Engineer: The target is a 23S rRNA methyltransferase from Lactobacillales.

Target sequence: MKNWLKEGIQPTVVLVDPPRKGLTESFIKASSQTGADRIAYISCNVATMARDIKLYQELGYELQKVQPVDLFPQIHHVECVALLVRAD

Starting minibinder sequence: QEYIRIFKNMFKDKSKGKKGLEKLLEFFEKVIKQEKNPELKRELRARLIAFKIAAEWLSGDANLNILIYFSPFFPHLPFDFDGFIITDQ

Structure prediction before any mutation:
């Protein structure tokens, strides 16, 4: 269990910028349990982002926006930012 | 290091969420400016723009209470924990 849940922290927003591996299931579940209204997910790996978003959707979030960031396409640098909103 | 102290002061000070996020973005810009590897510098700029987009999407709320989790986006930061916490003030 994450320390911030033990401390009773109740964020309105969770913003994540995970490594290429993405998030662990443990983190996804714990961040969902905070009750945050929105999750902003910054990703350098669309495959792990899609996997992690699917788990957030199973936990009550809906994908509202996705914005790719493609400033330098010739150097194969891919970033995306997604906004998930709590359905409840 | 200096970056570690800045992050600790931001969390300790409990700055308002929007202002805390703006200070964090300014801090990241300074880190990027000092990066000497041009490939890594360009990569970090793309991530900074993604952060700015996220901040704009979130800026409609006064007094945001934001939990932030970073990868080792900035190699000088200690990321041995599951996330940063910015408590809204």
């Amino acid at each position: 269990m994450k320390n911030w849940l033990k401390e009773g922290i109740q964020p309105t927003v969770v913003l994540v910028d995970p490594p290429r591996k993405g998030l662990t299931e443990s983190f996804i579940k714990a961040s969902s349990q905070t009750g945050a209204d929105r999750i902003a997910y910054i990703s350098c790996n669309v495959a792990t982002m899609a996997r992690d978003i699917k788990l957030y959707q199973e936990l009550g979030y809906e994908l509202q926006k996705v914005q790719p960031v493609d400033l330098f396409p010739q150097i194969h640098h891919v970033e995306c930012v997604a906004l998930l909103v709590r359905a409840d | 290091q200096e970056y570690i102290r800045i992050f600790k002061n931001m969390f300790k000070d409990k700055s308002k969420g929007k202002k805390g996020l703006e200070k964090l973005l300014e801090f990241f810009e300074k880190v990027i400016k000092q990066e000497k590897n041009p490939e890594l510098k360009r990569e970090l700029r793309a991530r900074l723009i993604a952060f700015k987009i996220a901040a704009e999407w979130l800026s409609g709320d006064a007094n945001l209470n934001i939990l932030i989790y970073f990868s080792p986006f900035f190699p000088h930061l200690p990321f041995d924990f599951d996330g940063f916490i910015i408590t809204d003030q």

Analyst: Every structure and outcome here is predicted, and none comes from a binding measurement.

Engineer: What is the expected effect of changing the binder's Ile49 to Gln, Trp57 to Phe, Tyr69 to Pro and Ile85 to Glu?

Analyst: It is expected to diminish binding, so the start remains the working design. The binder shifts, and its Phe57 misses target Ala82, which Trp reaches. Binder Tyr69 forms backbone hydrogen bonds with target Leu15 and Asp17, and these vanish with Pro. Proline lacks a backbone NH, so it probably disrupts this strand pairing.

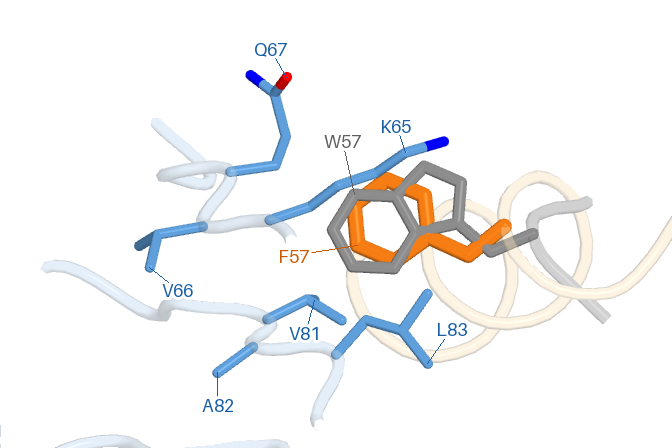
Binder Trp57 to Phe near target Lys65, Gln67, Val81 and Leu83, with old side chains gray, new ones orange and target residues blue. Throughout, dashed lines are the polar contacts of just the one model drawn; the text follows the consensus of the predictions, so the two can differ.

Engineer: Do Arg42 to Asn, Ala54 to Gln, Leu64 to Ile and Ser71 to Arg make a better binder?

Analyst: No, it is predicted to be about the same, and the working design stays. Binder Gln54 hydrogen-bonds to the backbone of target Tyr41 and Ala82, while binder Arg71 forms salt bridges with target Asp17 and Glu79. Binder Asn42 loses target Ile75, but the added contacts bring no clear net gain.

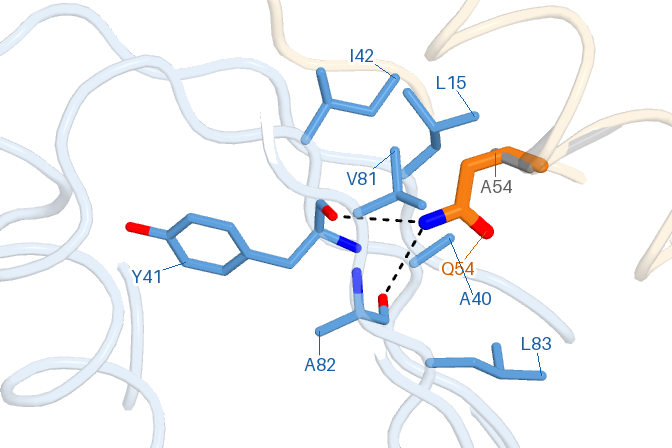
Binder Ala54 to Gln beside target Ala40, Tyr41, Ile42, Val81 and Ala82.

Engineer: Are Glu43 to Tyr, Ile66 to Tyr and Tyr69 to Trp a help, a hindrance or neither?

Analyst: Neither, by prediction, so they are dropped. Binder Tyr43 still meets target His77, and binder Tyr66 settles against target Val13. Binder Trp69 keeps target Leu15 and Phe27 but loses Asp17 and Leu23. Another large aromatic seems tolerable there.

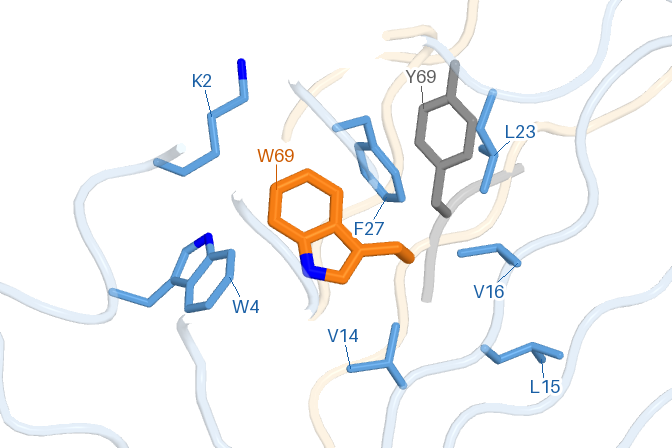
Binder Tyr69 to Trp near target Leu15, Leu23 and Phe27.

Engineer: What should I expect from Arg47 to Glu, Leu58 to Asp and Ser71 to Trp?

Analyst: Much weaker predicted binding, with no reliable placement on the target, so we keep the working design. The binder's helical Arg47 pairs with target Asp17 and Glu79, which would probably repel Glu. Binder Asp58 would put a charge where Leu covers target Val13. Either could contribute, as could bulky Trp near target Pro19.

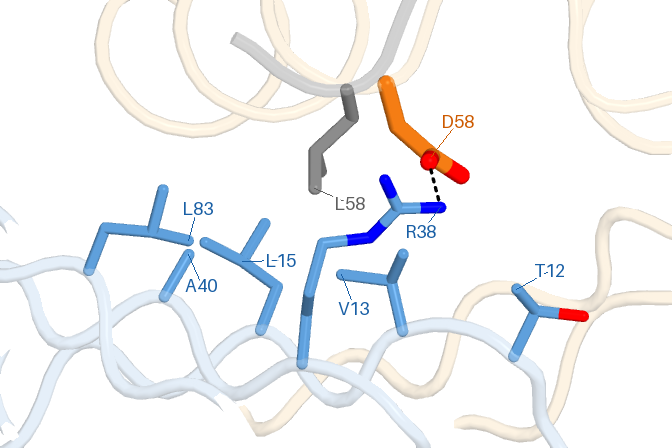
Binder Leu58 to Asp near target Val13, Leu15 and Arg38.

Engineer: Does the binder improve with Glu43 to Asp, Ile66 to Val and Ile68 to Leu?

Analyst: No, its predicted binding hardly changes, and these are set aside. Binder Asp43 adds a hydrogen bond to target His77. On the pairing strand, binder Val66 touches target Val13, and binder Leu68 takes over Ile's contact with target Leu15, preserving the hydrophobic character.

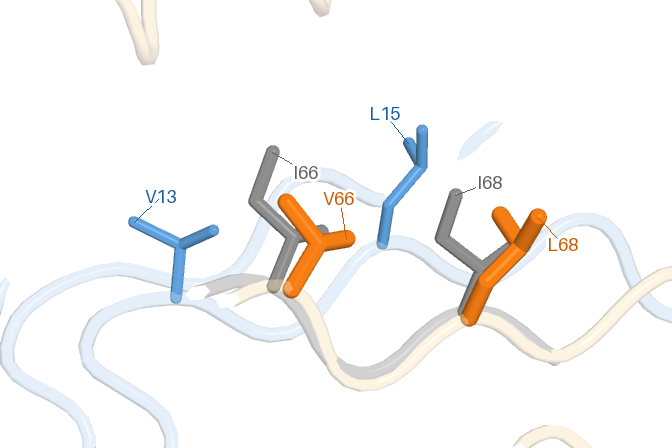
Binder Ile66 to Val and Ile68 to Leu beside target Val13 and Leu15.

Engineer: What is your verdict on Glu2 to Ile, Glu43 to Ile, Ile66 to Leu and Ser71 to Glu?

Analyst: A large predicted help, and this becomes the working design. Binder Leu66 lies against target Val13, Val14 and Leu15, whereas Ile only grazes that strand. Binder Ile2 gains target Pro19, and binder Ile43 retains target His77. Binder Glu71 adds a backbone hydrogen bond with target Asp17. Closer hydrophobic fit and longer strand pairing are plausible reasons, though no replacement can be credited alone.

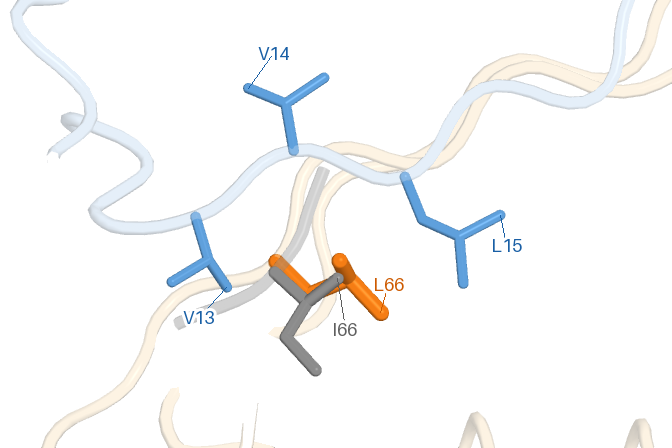
Binder Ile66 to Leu against target Val13, Val14 and Leu15.

Engineer: How are Met10 to Ala, Ala46 to Met and Leu64 to Ala expected to affect binding?

Analyst: They are expected to enhance it, and all join the working design. On the binder's second helix, Ala46 hardly reaches the target, while Met extends to target Val69, Phe72, His77 and Glu79. Its flexible, nonpolar chain may fill spare room there. Binder position 10 stays off the interface, and binder Ala64 keeps target Val13.

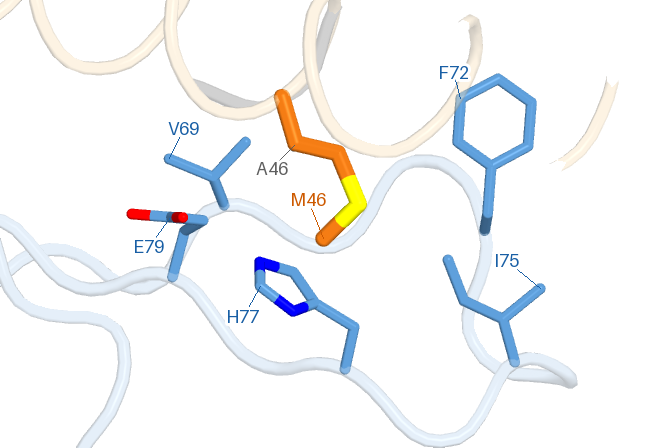
Binder Ala46 to Met among target Val69, Phe72, His77 and Glu79.

Engineer: Is the binder better with Ala50 to Leu, Ala54 to Ser and Ile68 to Gln?

Analyst: No, it is predicted to be far worse, with no dependable complex, and the variant is discarded. Binder Ala50 and Ala54 sit against target Ile42, and binder Ala54 and Ile68 against target Leu15. Leu may crowd the first spot, while Ser and Gln bring polarity to a greasy surface. The earlier variant with Gln54 holds up, however, so polarity there need not be harmful.

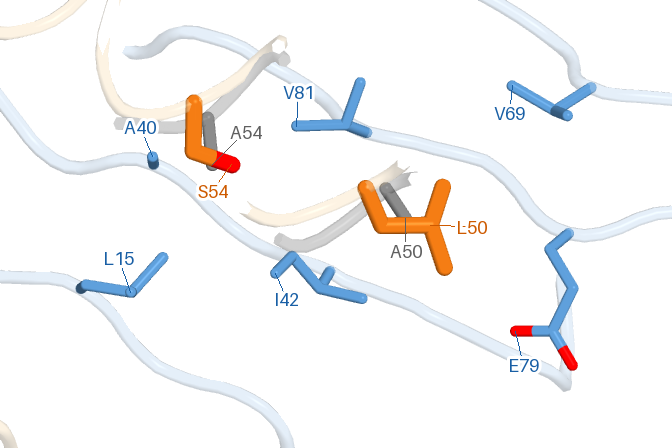
Binder Ala50 to Leu and Ala54 to Ser near target Leu15, Ile42 and Val81.

Engineer: Do Ile43 to Leu, Leu66 to Met and Tyr69 to Thr help or hinder?

Analyst: They are a large predicted hindrance, so the working design stands. Binder Leu43 keeps target His77, but binder Met66 loses target Val14 and Leu15. Binder Thr69 still bonds to the target backbone and touches Phe27, yet gives up Val16, Pro18 and Leu23. It is probably too small to replace the ring.

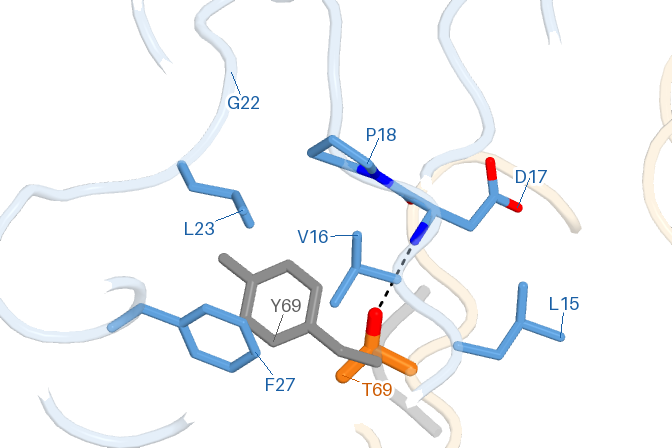
Binder Tyr69 to Thr near target Val16, Pro18, Leu23 and Phe27.

Engineer: What is the likely effect of Trp57 to Phe, Asn65 to Ser, Pro75 to Met and Ile85 to Glu?

Analyst: Binding is expected to fall sharply, and none is kept. Binder Phe57 leaves target Lys65, Gln67, Val81 and Ala82, lying toward Leu84 and Val85 instead. Binder Ser65 loses Asn's hydrogen bond to the target Gln10 backbone, and binder Glu85 loses target Asn3 and Trp4. Binder position 75 stays clear of the target. Both variants combining Phe57 and Glu85 fare worse, leaving their separate effects unknown.

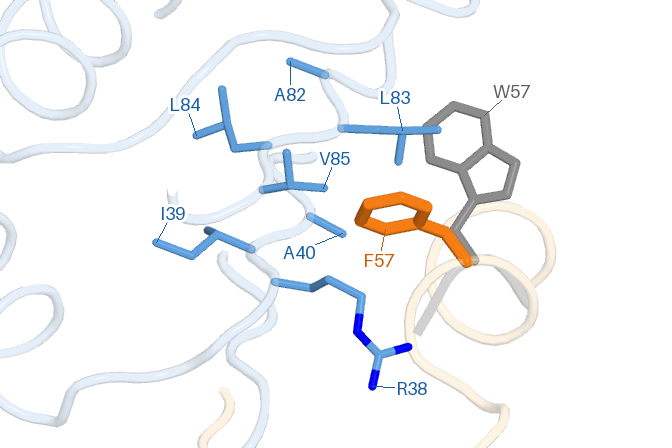
Binder Trp57 to Phe near target Arg38, Leu83, Leu84 and Val85.

Engineer: Would Asn65 to Ser, Leu66 to Ala and Glu71 to Asn give a better binder?

Analyst: No, a far worse one in the prediction, so we leave them out. Binder Ser65 again loses target Gln10 and Pro11, and binder Ala66 only skims target Val13. Binder Asn71 keeps the backbone bond to target Asp17 but trades Pro19 for Pro18. Strand pairing survives at these positions, suggesting that side-chain fit matters too.

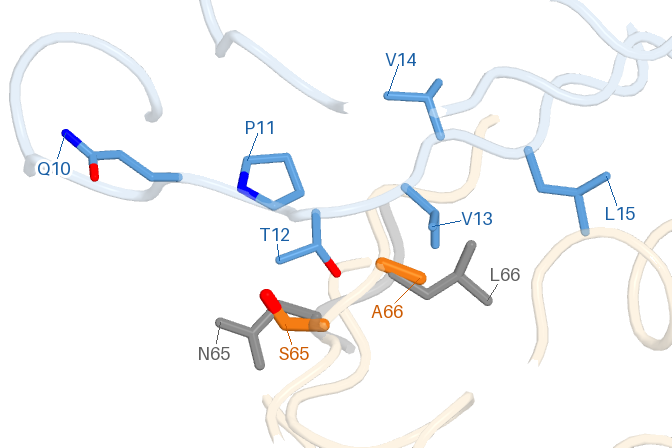
Binder Asn65 to Ser and Leu66 to Ala along target Gln10 through Leu15.

Engineer: How do you judge Arg42 to Lys, Ile53 to Gln and Leu67 to Tyr?

Analyst: As a major predicted hindrance, and the working design is unchanged. Binder Lys42 keeps target Phe72 and adds Ile75, while binder Gln53 still meets target Val81. Binder Leu67 nestles among target Trp4, Pro11, Val14 and Phe27, but Tyr loses the last two. Its rigid ring may fit that hydrophobic pocket poorly.

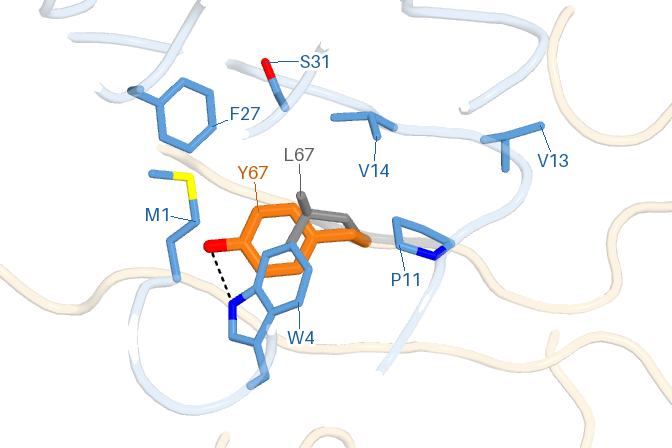
Binder Leu67 to Tyr near target Trp4, Pro11, Val14 and Phe27.

Engineer: What is expected from Ile53 to Arg, Ala55 to Leu and Tyr69 to Gly?

Analyst: A steep drop in predicted binding, without a trustworthy bound arrangement, so these are dropped. Binder Gly69 removes the ring that covers target Val16, Pro18, Leu23 and Phe27, and may loosen the strand. Binder Arg53 would bring charge beside target Val81, and binder Leu55 bulk near target Leu15. Their shares are unresolved.

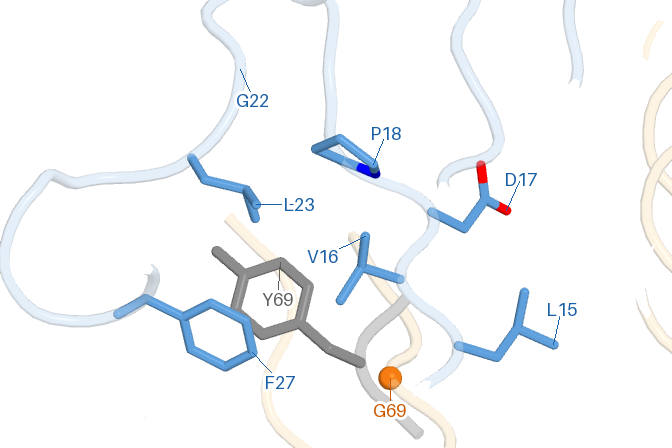
Binder Tyr69 to Gly near target Val16, Pro18, Leu23 and Phe27.

Engineer: Do Ile49 to Met, Asn65 to His and Leu66 to Val improve the binder?

Analyst: No, it is predicted to be much worse, and they are not carried forward. Binder Met49 preserves contact with target Val69 and Leu71, but binder His65 loses the bond to target Gln10. Binder Val66 reaches only target Val13. Val appears harmless earlier in place of Ile, but here it replaces the broader contact of Leu.

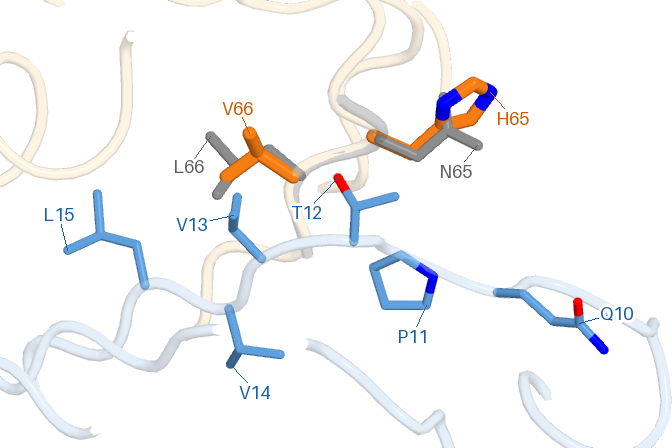
Binder Asn65 to His and Leu66 to Val along target Gln10 through Leu15.

Engineer: Are Ser15 to Glu, Lys16 to Glu and Lys33 to Glu a help, a hindrance or neither?

Analyst: A predicted help, and they enter the working design. These binder positions, in the first helix and the loop before it, have no lasting target contact before or after. The binder becomes more negative, but the contacts do not explain the gain.

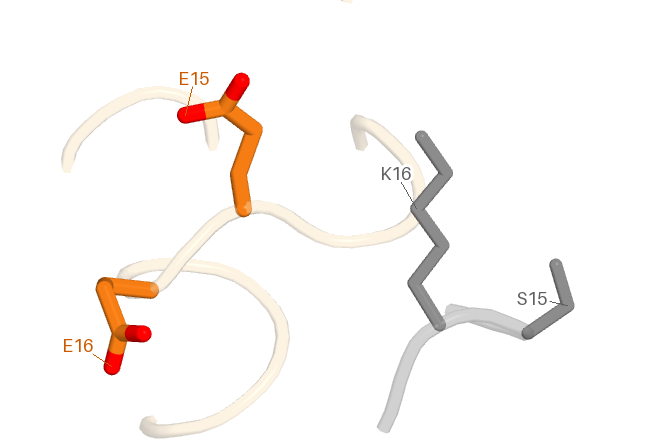
Binder Ser15 to Glu and Lys16 to Glu, with the old binder overlaid on the new pose and no target residue close enough to draw.

Engineer: What effect do you expect from Phe11 to Leu, Leu67 to Thr and Phe70 to Trp?

Analyst: Greatly diminished binding is predicted, so the working design stays. Binder Thr67 keeps its backbone bonds but loses target Trp4, Val14 and Phe27, probably leaving the pocket underfilled. Binder Leu11 loses a marginal contact with target Val13, while binder Trp70 leans more fully on target Asp17.

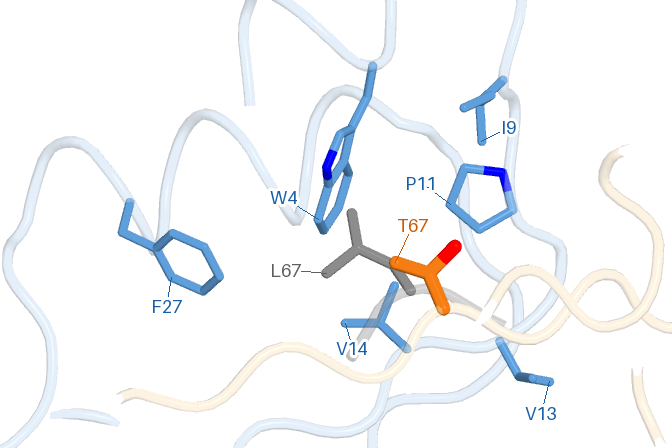
Binder Leu67 to Thr near target Trp4, Pro11, Val14 and Phe27.

Engineer: Is it a better binder with Ala54 to Ile, Leu58 to Arg and Leu67 to His?

Analyst: No, it is predicted to be far worse, with no convincing docked position, and these are discarded. Binder Ile54 could crowd target Leu15 and Ile42. Binder Arg58 would replace Leu's contacts with target Val13, Leu15 and Ala40 and put a like charge by target Arg38. Binder His67 would bring a polar ring into the hydrophobic pocket. Any could contribute.

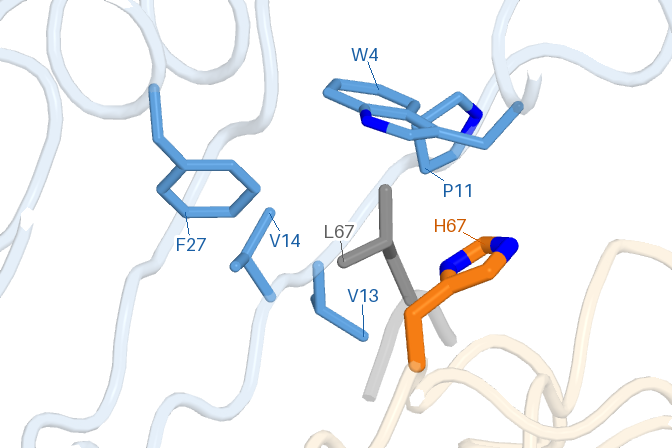
Binder Leu67 to His near target Trp4, Val14 and Phe27, with the variant overlaid on the earlier design's pose.

Engineer: Which design is best overall?

Analyst: The working design that gains Glu15, Glu16 and Glu33. It also carries Ile2, Ala10, Ile43, Met46, Ala64, Leu66 and Glu71. Its predicted binding is far better than the start's, with a confidently modelled interface.

Final sequence: QIYIRIFKNAFKDKEEGKKGLEKLLEFFEKVIEQEKNPELKRILRMRLIAFKIAAEWLSGDANANLLIYFEPFFPHLPFDFDGFIITDQ

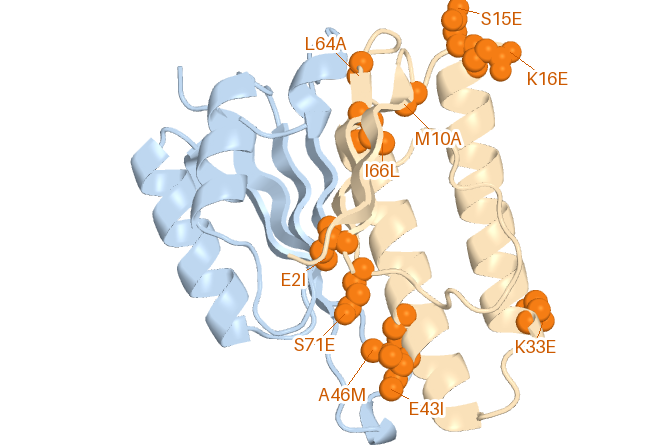
The final complex, with the target pale blue, the binder pale orange and side chains that differ from the start as orange spheres.

Engineer: What does this target want from a binder?

Analyst: The predictions favor a strand paired with the target backbone from Thr12 to Asp17. On that binder strand, they favor Asn65 bonding to target Gln10, Leu66 against target Val13 and Val14, Leu67 in the pocket by target Trp4 and Phe27, a hydrophobic residue at 68 and a large aromatic at 69.

On the binder's helix, they favor Met46 reaching target Phe72 and His77, positive Arg47 by target Asp17, small Ala50 against target Ile42, broad Trp57 across target Val81 to Leu83, and nonpolar Leu58. Binder position 43 appears more forgiving.

The changes to avoid are charge at binder position 58, an acid at 47, polar or aromatic replacements at 67, and small residues or proline at 69. Since every variant combines replacements, these preferences remain inferences.